Engineer: The target is bacterial phosphoribosyl-AMP cyclohydrolase: MSDNWIENLKYDERGLIPAIAQDHQDGTILMMAWMNRHALELTIATGEVHYWSRSRQELWHKGATSGHIQKLKKLYYDCDRDVILVKIEQVGDIACHTGERSCFFKEVPLTK

The starting nanobody, numbered sequentially along its chain, is: ELQLVESGGGLVQAGGSLTVSCAASGFTFSSVLMGWSRQAPGKERELVAGILPSGVPYYADTVKGRFTISRDNAKNTLYLQMNSLKPEDTAMYYCARRDLGSTKELGEYDYWGQGTQVTVSG

Co-folded model of the target and the binder:
């Protein structure tokens, strides 16, 4: 068993681990995406969140083109080592490609 | 004993090229992130480039496309190839390392060598 916590994470069969981005100040869940090991390492090394784009099959420096980067404030892995939580400052206050602050803006009504 | 020794600095004309290198010893070079930072007189030190253990590089916006970082794990040596040099690239260049996978803070910091001066005239 390695002492390297990054190596001990439970990546899926494609080498990916889900990552939740949460606003570091008010706790809003902003988005979820996937990281491979390189994306996680770059996130820590640069202090700016990187994901792995499953659709483009490439590293994704979140907000690099738009300027809406996610500045890393805290990083956690969960008790089972299969999920990452990043607490971030969302520059420009837009995390979603739709222009919304959070990708979770479509409510499914729950009936009585 | 951990050591990082930079070399290869010097005076170069604007538009020119220069390669600086860093010889490392005292740790498992291939298992850690290595990088270059620079500090010009009167300015704060800034990141220039880094390279993951896997060989994946990353760069500051100010040098992207002009500088190339590389590592030779067999020789425990880190390189920075600097092309299209500008006077604003004049600085002391420092080799640094960081172990991303350790939860133990070893200063939560990069070890730096003494640096190598790069001076770009014109």
């Amino acid at each position: 068993m390695s002492d390297n916590w990054i190596e001990n994470l439970k990546y899926d069969e494609r080498g990916l681990i889900p990552a939740i981005a949460q606003d570091h100040q008010d706790g809003t869940i902003l988005m979820m995406a996937w990281m491979n090991r390189h994306a996680l390492e770059l996130t820590i090394a640069t202090g700016e969140v990187h994901y792995w784009s499953r659709s483009r099959q490439e590293l994704w420096h979140k907000g690099a083109t738009s300027g809406h980067i996610q500045k890393l404030k805290k990083l956690y892995y969960d008790c089972d080592r299969d999920v990452i939580l990043v607490k971030i400052e969302q520059v420009g206050d837009i995390a979603c490609h739709t222009g919304e602050r959070s990708c979770f803006f479509k409510e499914v009504p729950l009936t009585k | 004993e951990l050591q990082l020794v930079e070399s290869g600095g010097g005076l170069v004309q604007a538009g020119g090229s220069l390669t600086v290198s860093c010889a490392a010893s005292g740790f498992t070079f291939s298992s850690v992130l290595m990088g270059w930072s620079r500090q010009a007189p009167g300015k704060e030190r800034e990141l220039v480039a880094g390279i993951l253990p896997s060989g994946v590089p990353y760069y500051a916006d100010t040098v992207k496309g002009r500088f190339t970082i590389s590592r030779d794990n067999a020789k425990n040596t880190l390189y920075l190839q600097m092309n299209s040099l500008k006077p604003e690239d004049t600085a002391m260049y420092y080799c640094a390392r960081r172990d991303l996978g350790s939860t133990k803070e070893l200063g939560e910091y990069d070890y730096w060598g003494q640096g190598t001066q790069v001076t770009v005239s014109g």

Where does it sit?

Analyst: On the target helix carrying H38, E41, L42, A45 and T46, and beside target W5. The binder's CDR2 meets that helix through L52, S54 and Y58, while L100 and G101 in CDR3 reach target W5. All structures and binding outcomes here are computed predictions, not measurements. Residues are the binder's unless we call them the target's.

Engineer: In CDR1, L33 grazes target A45, while G101 shares a backbone hydrogen bond with target W5. Suppose someone swaps in L33F+G101S. Is that an upgrade?

Analyst: Yes, a predicted upgrade, and it becomes the parent sequence for the next step. F33 packs against target A45, and S101 meets target N4 while still bonding to W5. The pose shifts: framework L47 gains target T46, Y58 trades target A45 for H50, Y109 bonds to target A45's backbone, and L100 loses its bond to target W5. Fuller packing may explain the gain, but neither substitution can take sole credit.

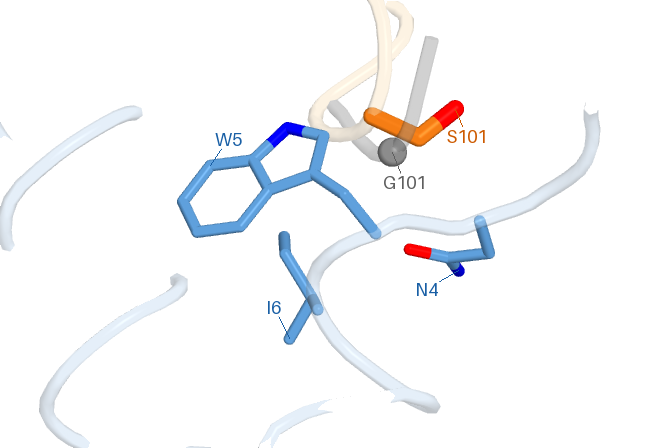
G101S beside target N4, W5 and I6, with old side chains gray, new ones orange and target residues blue. The close-ups each come from a single predicted structure, whose polar contacts are dashed; the discussion ignores those that don't recur across predictions.

Engineer: Y58 rests against target T46 and H50. How does Y58K look for binding?

Analyst: Poor; predicted binding deteriorates sharply, with no reliable pose. Lysine probably brings charge to a patch that prefers an uncharged packing surface.

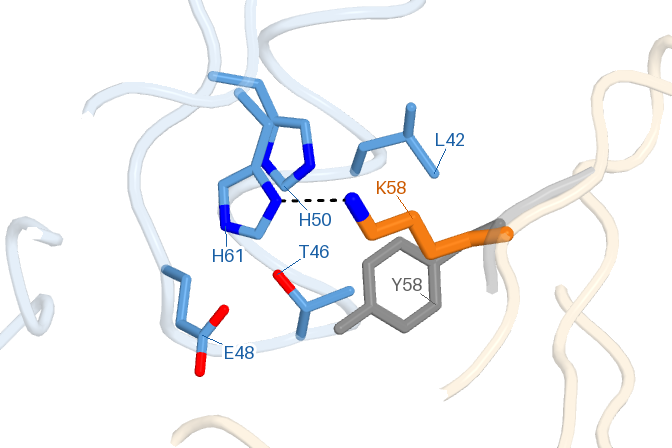
Y58K near target T46, E48 and H50.

Engineer: S101 touches target N4 and makes a backbone hydrogen bond to target W5. What's the verdict on S101F?

Analyst: Neutral. Predicted binding is about unchanged, so serine stays. The ring contacts target N4 and I6, but the bond to target W5 goes, as does Y109's to target A45. Gains and losses may cancel.

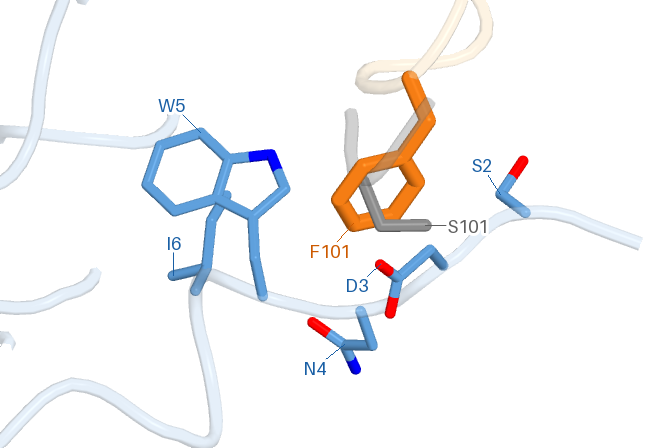
S101F near target N4, W5 and I6.

Engineer: Y109, in CDR3, hydrogen-bonds to the backbone of target A45. Tell me whether Y109R affects binding.

Analyst: It seems to: modelled binding weakens greatly, and the binder's placement becomes uncertain. Arginine can donate hydrogen bonds too, but its charge may be hard to accommodate beside target A45 and T46.

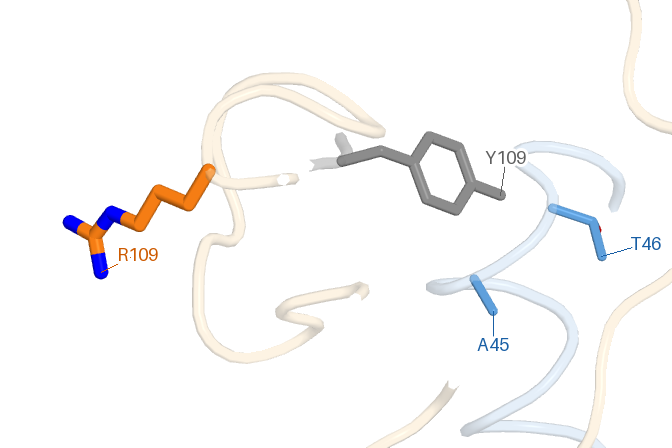
Y109R overlaid on the parent's pose, by target A45 and T46.

Engineer: V56 in CDR2 lies against target H38. Before I put V56F on the order sheet, does it hurt binding?

Analyst: No, it's predicted to be essentially neutral, and valine stays. F56 keeps target H38 and adds target L59. Meanwhile S54 stops packing against target H38, and Y58 exchanges target H50 for L42, so the ring seems mostly to redistribute contact.

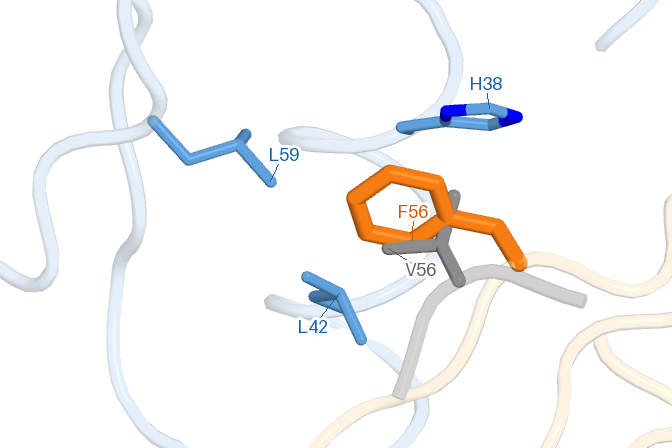
V56F with target H38, L42 and L59.

Engineer: Suppose Y109K replaces the tyrosine that bonds to target A45. Is this a poorer binder?

Analyst: Yes, a far poorer one in the prediction, with no dependable pose. Alongside arginine, that suggests positive charge is unwelcome here.

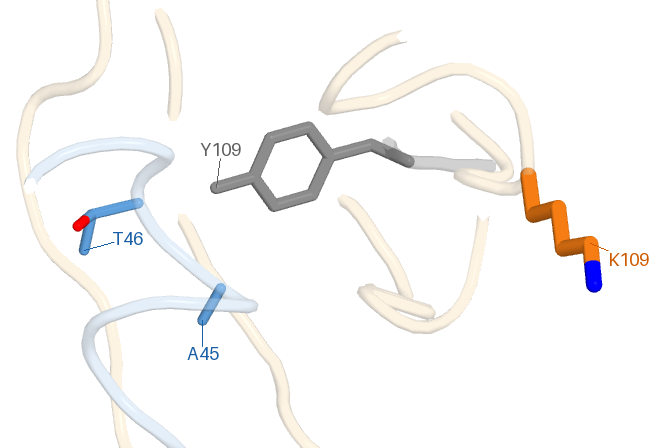
Y109K overlaid on the parent's pose, by target A45 and T46.

Engineer: V56 touches target H38, and L100 now lies across target E41, I44 and A45. Would V56F+L100H be an upgrade?

Analyst: No, a large predicted downgrade, leaving no trustworthy contacts. Since V56F alone is neutral, suspicion falls on H100, whose rigid, polar ring may fit poorly against the nonpolar target I44 and A45.

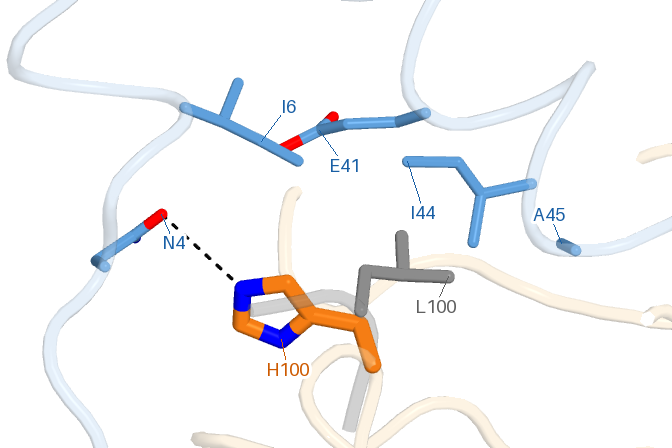
L100H among target E41, I44 and A45.

Engineer: F33 packs against target A45, and Y109 bonds to that residue's backbone. How does F33Y+Y109H look?

Analyst: Poor; computed binding falls steeply, and the complex is unresolved. Burying a new hydroxyl at 33 could be costly, as could a more polar ring at 109. This step can't separate them.

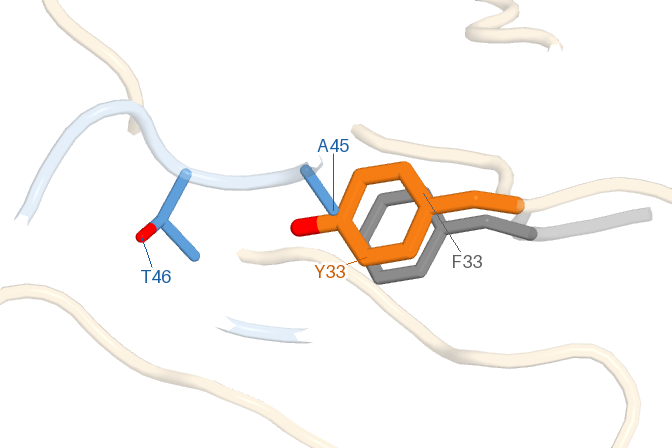
F33Y beside target A45 and T46.

Engineer: Back to Y58, on target T46 and H50. What's the verdict on Y58R?

Analyst: Unfavourable, with much weaker predicted binding and no settled pose. Even arginine's flat end fails to replace the ring, which again suggests trouble with positive charge.

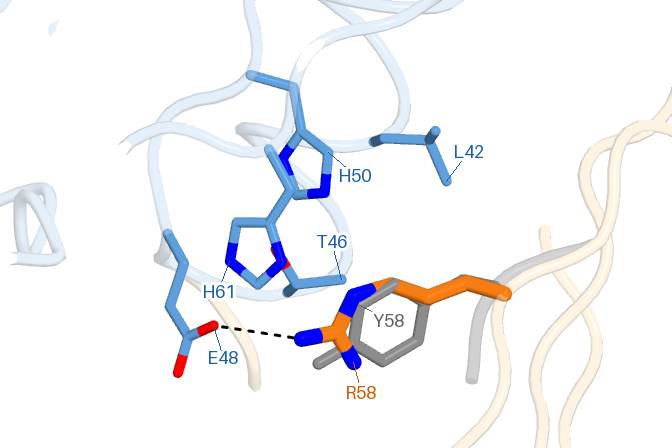
Y58R near target T46, E48 and H50.

Engineer: L100 covers target E41, I44 and A45, and S101 meets target N4 and W5. Tell me whether L100Q+S101T affects binding.

Analyst: It seems to: expected binding weakens severely, and the binder can't be placed reliably. Threonine adds only a methyl, whereas glutamine puts an amide on a largely nonpolar patch. I suspect the glutamine, though it isn't isolated.

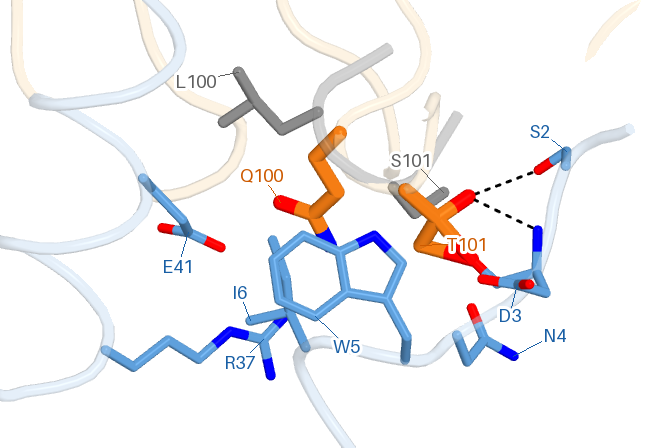
L100Q+S101T with target N4, W5 and E41.

Engineer: L52 nestles among target H38, E41 and L42, and L100 spans target E41, I44 and A45. Before I order L52Y+L100I, does it hurt?

Analyst: Yes, predicted binding suffers badly, with no credible arrangement. Tyrosine may be too bulky, or isoleucine may branch too near the backbone to pack as leucine does.

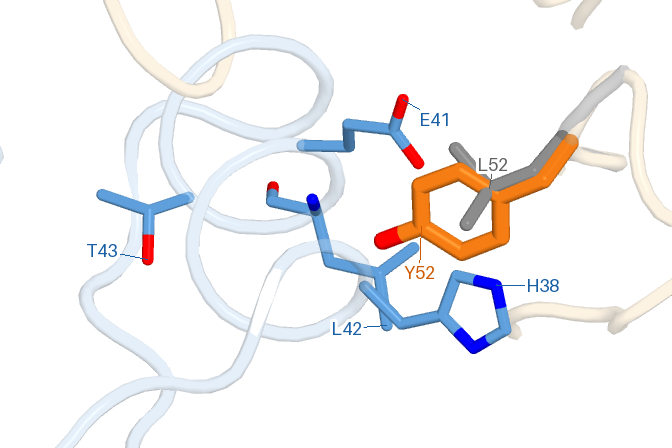
L52Y overlaid on the parent's pose, by target H38, E41 and L42.

Engineer: Suppose L52F alone is present, at that same contact with target H38, E41 and L42. Is the binder poorer?

Analyst: Yes, much poorer as modelled, and its pose is uncertain. Phenylalanine is still hydrophobic, so leucine's size and shape probably matter here.

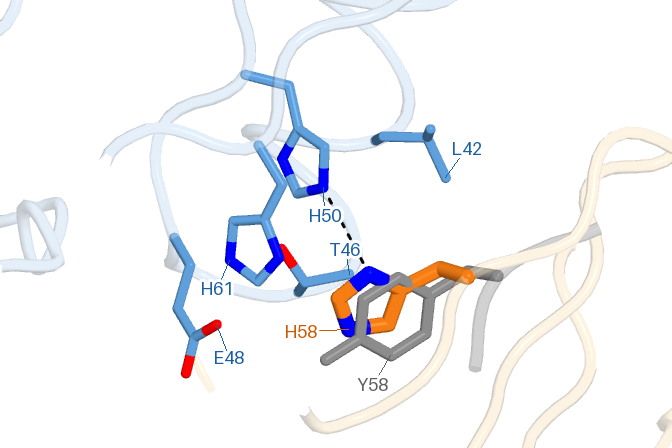
Y58H near target T46, E48 and H50.

Engineer: And a separate step from the same parent sequence: Y58 contacts target T46 and H50, and S101 contacts target N4 and W5. Would Y58H+S101W be an upgrade?

Analyst: No, a steep predicted downgrade, with no clear placement, just as for L52F. Histidine may offer too little nonpolar surface, or tryptophan may crowd the target's N-terminal segment.

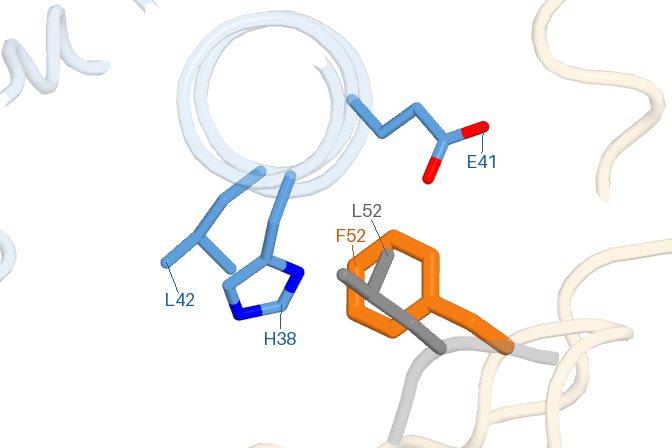
L52F among target H38, E41 and L42.

Engineer: L106 in CDR3 has no consistent contact with the target. How does L106A look?

Analyst: Promising: predicted binding improves, and this becomes the parent sequence. A106 packs against target I44 and L72. The smaller side chain probably lets the loop settle closer to that hydrophobic patch.

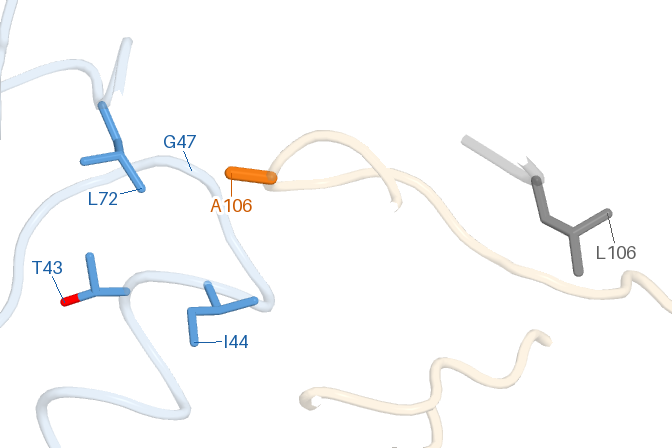
L106A, with the earlier binder overlaid on the variant's pose, by target I44 and L72.

Engineer: S54 and V56 both touch target H38, and S54 hydrogen-bonds to it. What's the verdict on S54T+V56R?

Analyst: Unfavourable, with far weaker computed binding and no convincing pose. The extra methyl might disturb the hydrogen bond, or arginine's charge might sit badly beside the histidine.

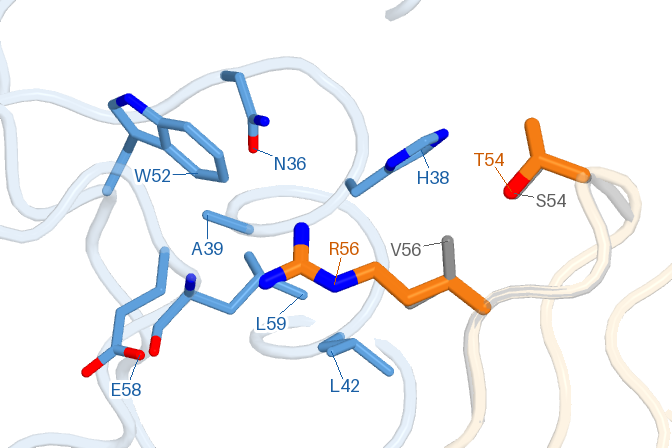
S54T+V56R overlaid on the parent's pose, by target H38, L42 and L59.

Engineer: Y58 still lies on target T46 and H50, and Y109 bonds to target A45. Tell me whether Y58V+Y109A affects binding.

Analyst: It doesn't appear to in the prediction, so the parent sequence stands. V58 packs against target L42 and T46, A109 makes no lasting contact, and A106 loses target I44. Both tyrosines can apparently go, which supports charge as the problem with lysine and arginine.

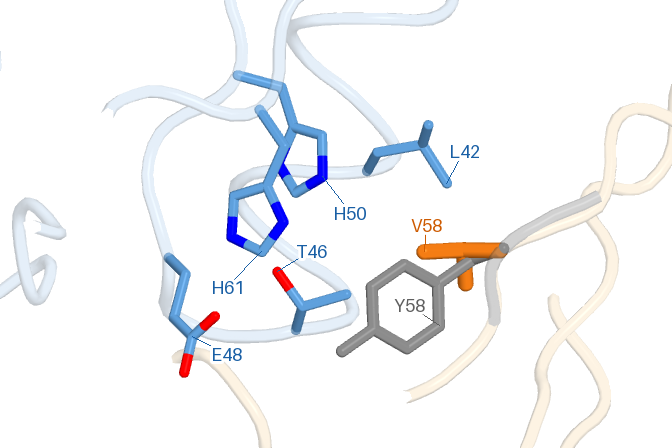
Y58V near target L42, T46 and H50.

Engineer: F33 sits against target A45, and R98 in CDR3 just brushes target I44. Suppose someone swaps in F33V+R98V. An upgrade?

Analyst: No, a major predicted downgrade, without a reliable interface. V33 may be too short to reach target A45, or R98 may support the loop's shape despite its slight contact.

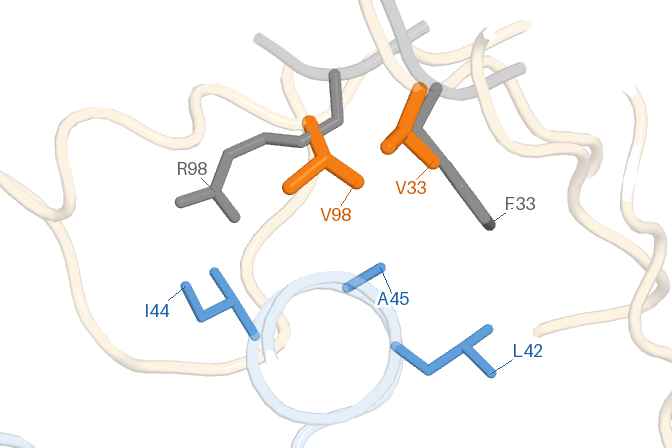
F33V+R98V with target L42, I44 and A45.

Engineer: S101 now touches only target N4, while Y109 keeps its bond to target A45. How does S101T+Y109M look?

Analyst: Promising: modelled binding improves, giving a new parent sequence. T101 packs against both target N4 and W5, M109 only skims target A45, and A106 loses target I44. Threonine's methyl may supply useful packing, though methionine could contribute too.

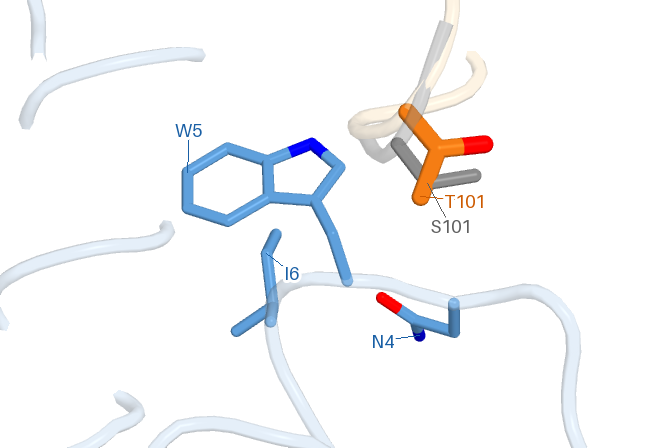
S101T beside target N4, W5 and I6.

Engineer: R98 lightly touches target I44, as M109 does target A45. What's the verdict on R98I+M109L?

Analyst: Unfavourable, with much weaker predicted binding. I98 packs against target A45, but L109 has no stable contact and L100 loses target I44. Those small changes don't fully explain the drop. Both steps that remove R98 fare badly, hinting at a structural role, but each includes another substitution.

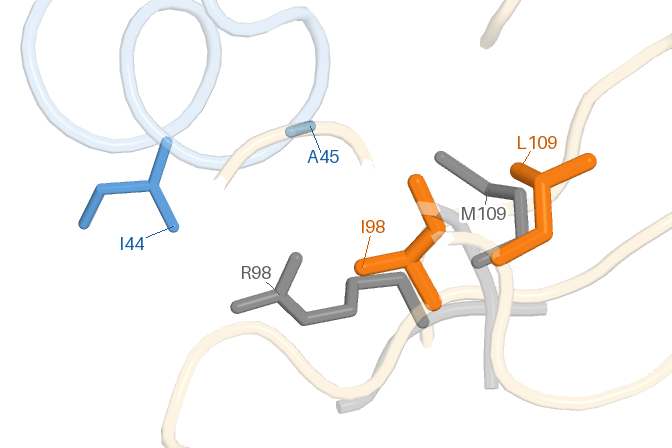
R98I+M109L beside target I44 and A45.

Engineer: Which design comes out best overall?

Analyst: The one carrying L33F+G101T+L106A+Y109M, predicted to bind far better than the start, with a confidently modelled interface: ELQLVESGGGLVQAGGSLTVSCAASGFTFSSVFMGWSRQAPGKERELVAGILPSGVPYYADTVKGRFTISRDNAKNTLYLQMNSLKPEDTAMYYCARRDLTSTKEAGEMDYWGQGTQVTVSG

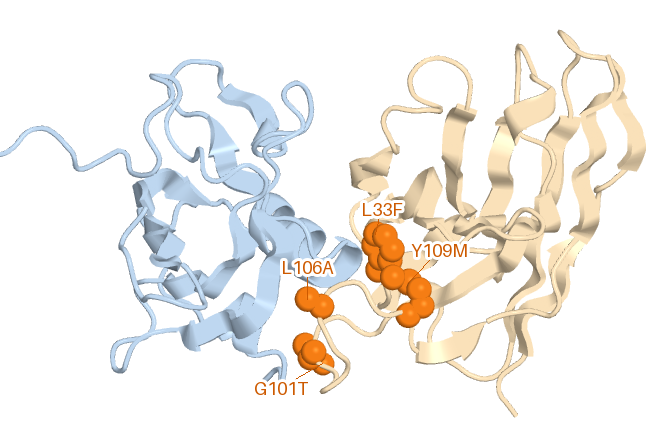
The whole final complex, with the target pale blue, the binder pale orange and side chains that differ from the start as orange spheres.

Engineer: So what does this target want from a binder?

Analyst: The predictions favour closely fitted, mostly uncharged packing along its helix. That means leucine at 52 against target H38, E41 and L42, leucine at 100 across target E41, I44 and A45, and phenylalanine at 33 over target A45. S54 and V56 hold target H38, while L47 and Y58 cover target T46. Small residues suit the rest of the CDR3 contact: threonine at 101 by target N4 and W5, alanine at 106 on target L72, and G107 bonding backbone to backbone with target I44.

They argue against positive charge at 58 or 109 and aromatic rings at 52. More tentatively, since the evidence comes from paired substitutions, they discourage polar residues at 100 and replacing R98. Phenylalanine at 56 or 101 reaches new target residues but brings no predicted gain.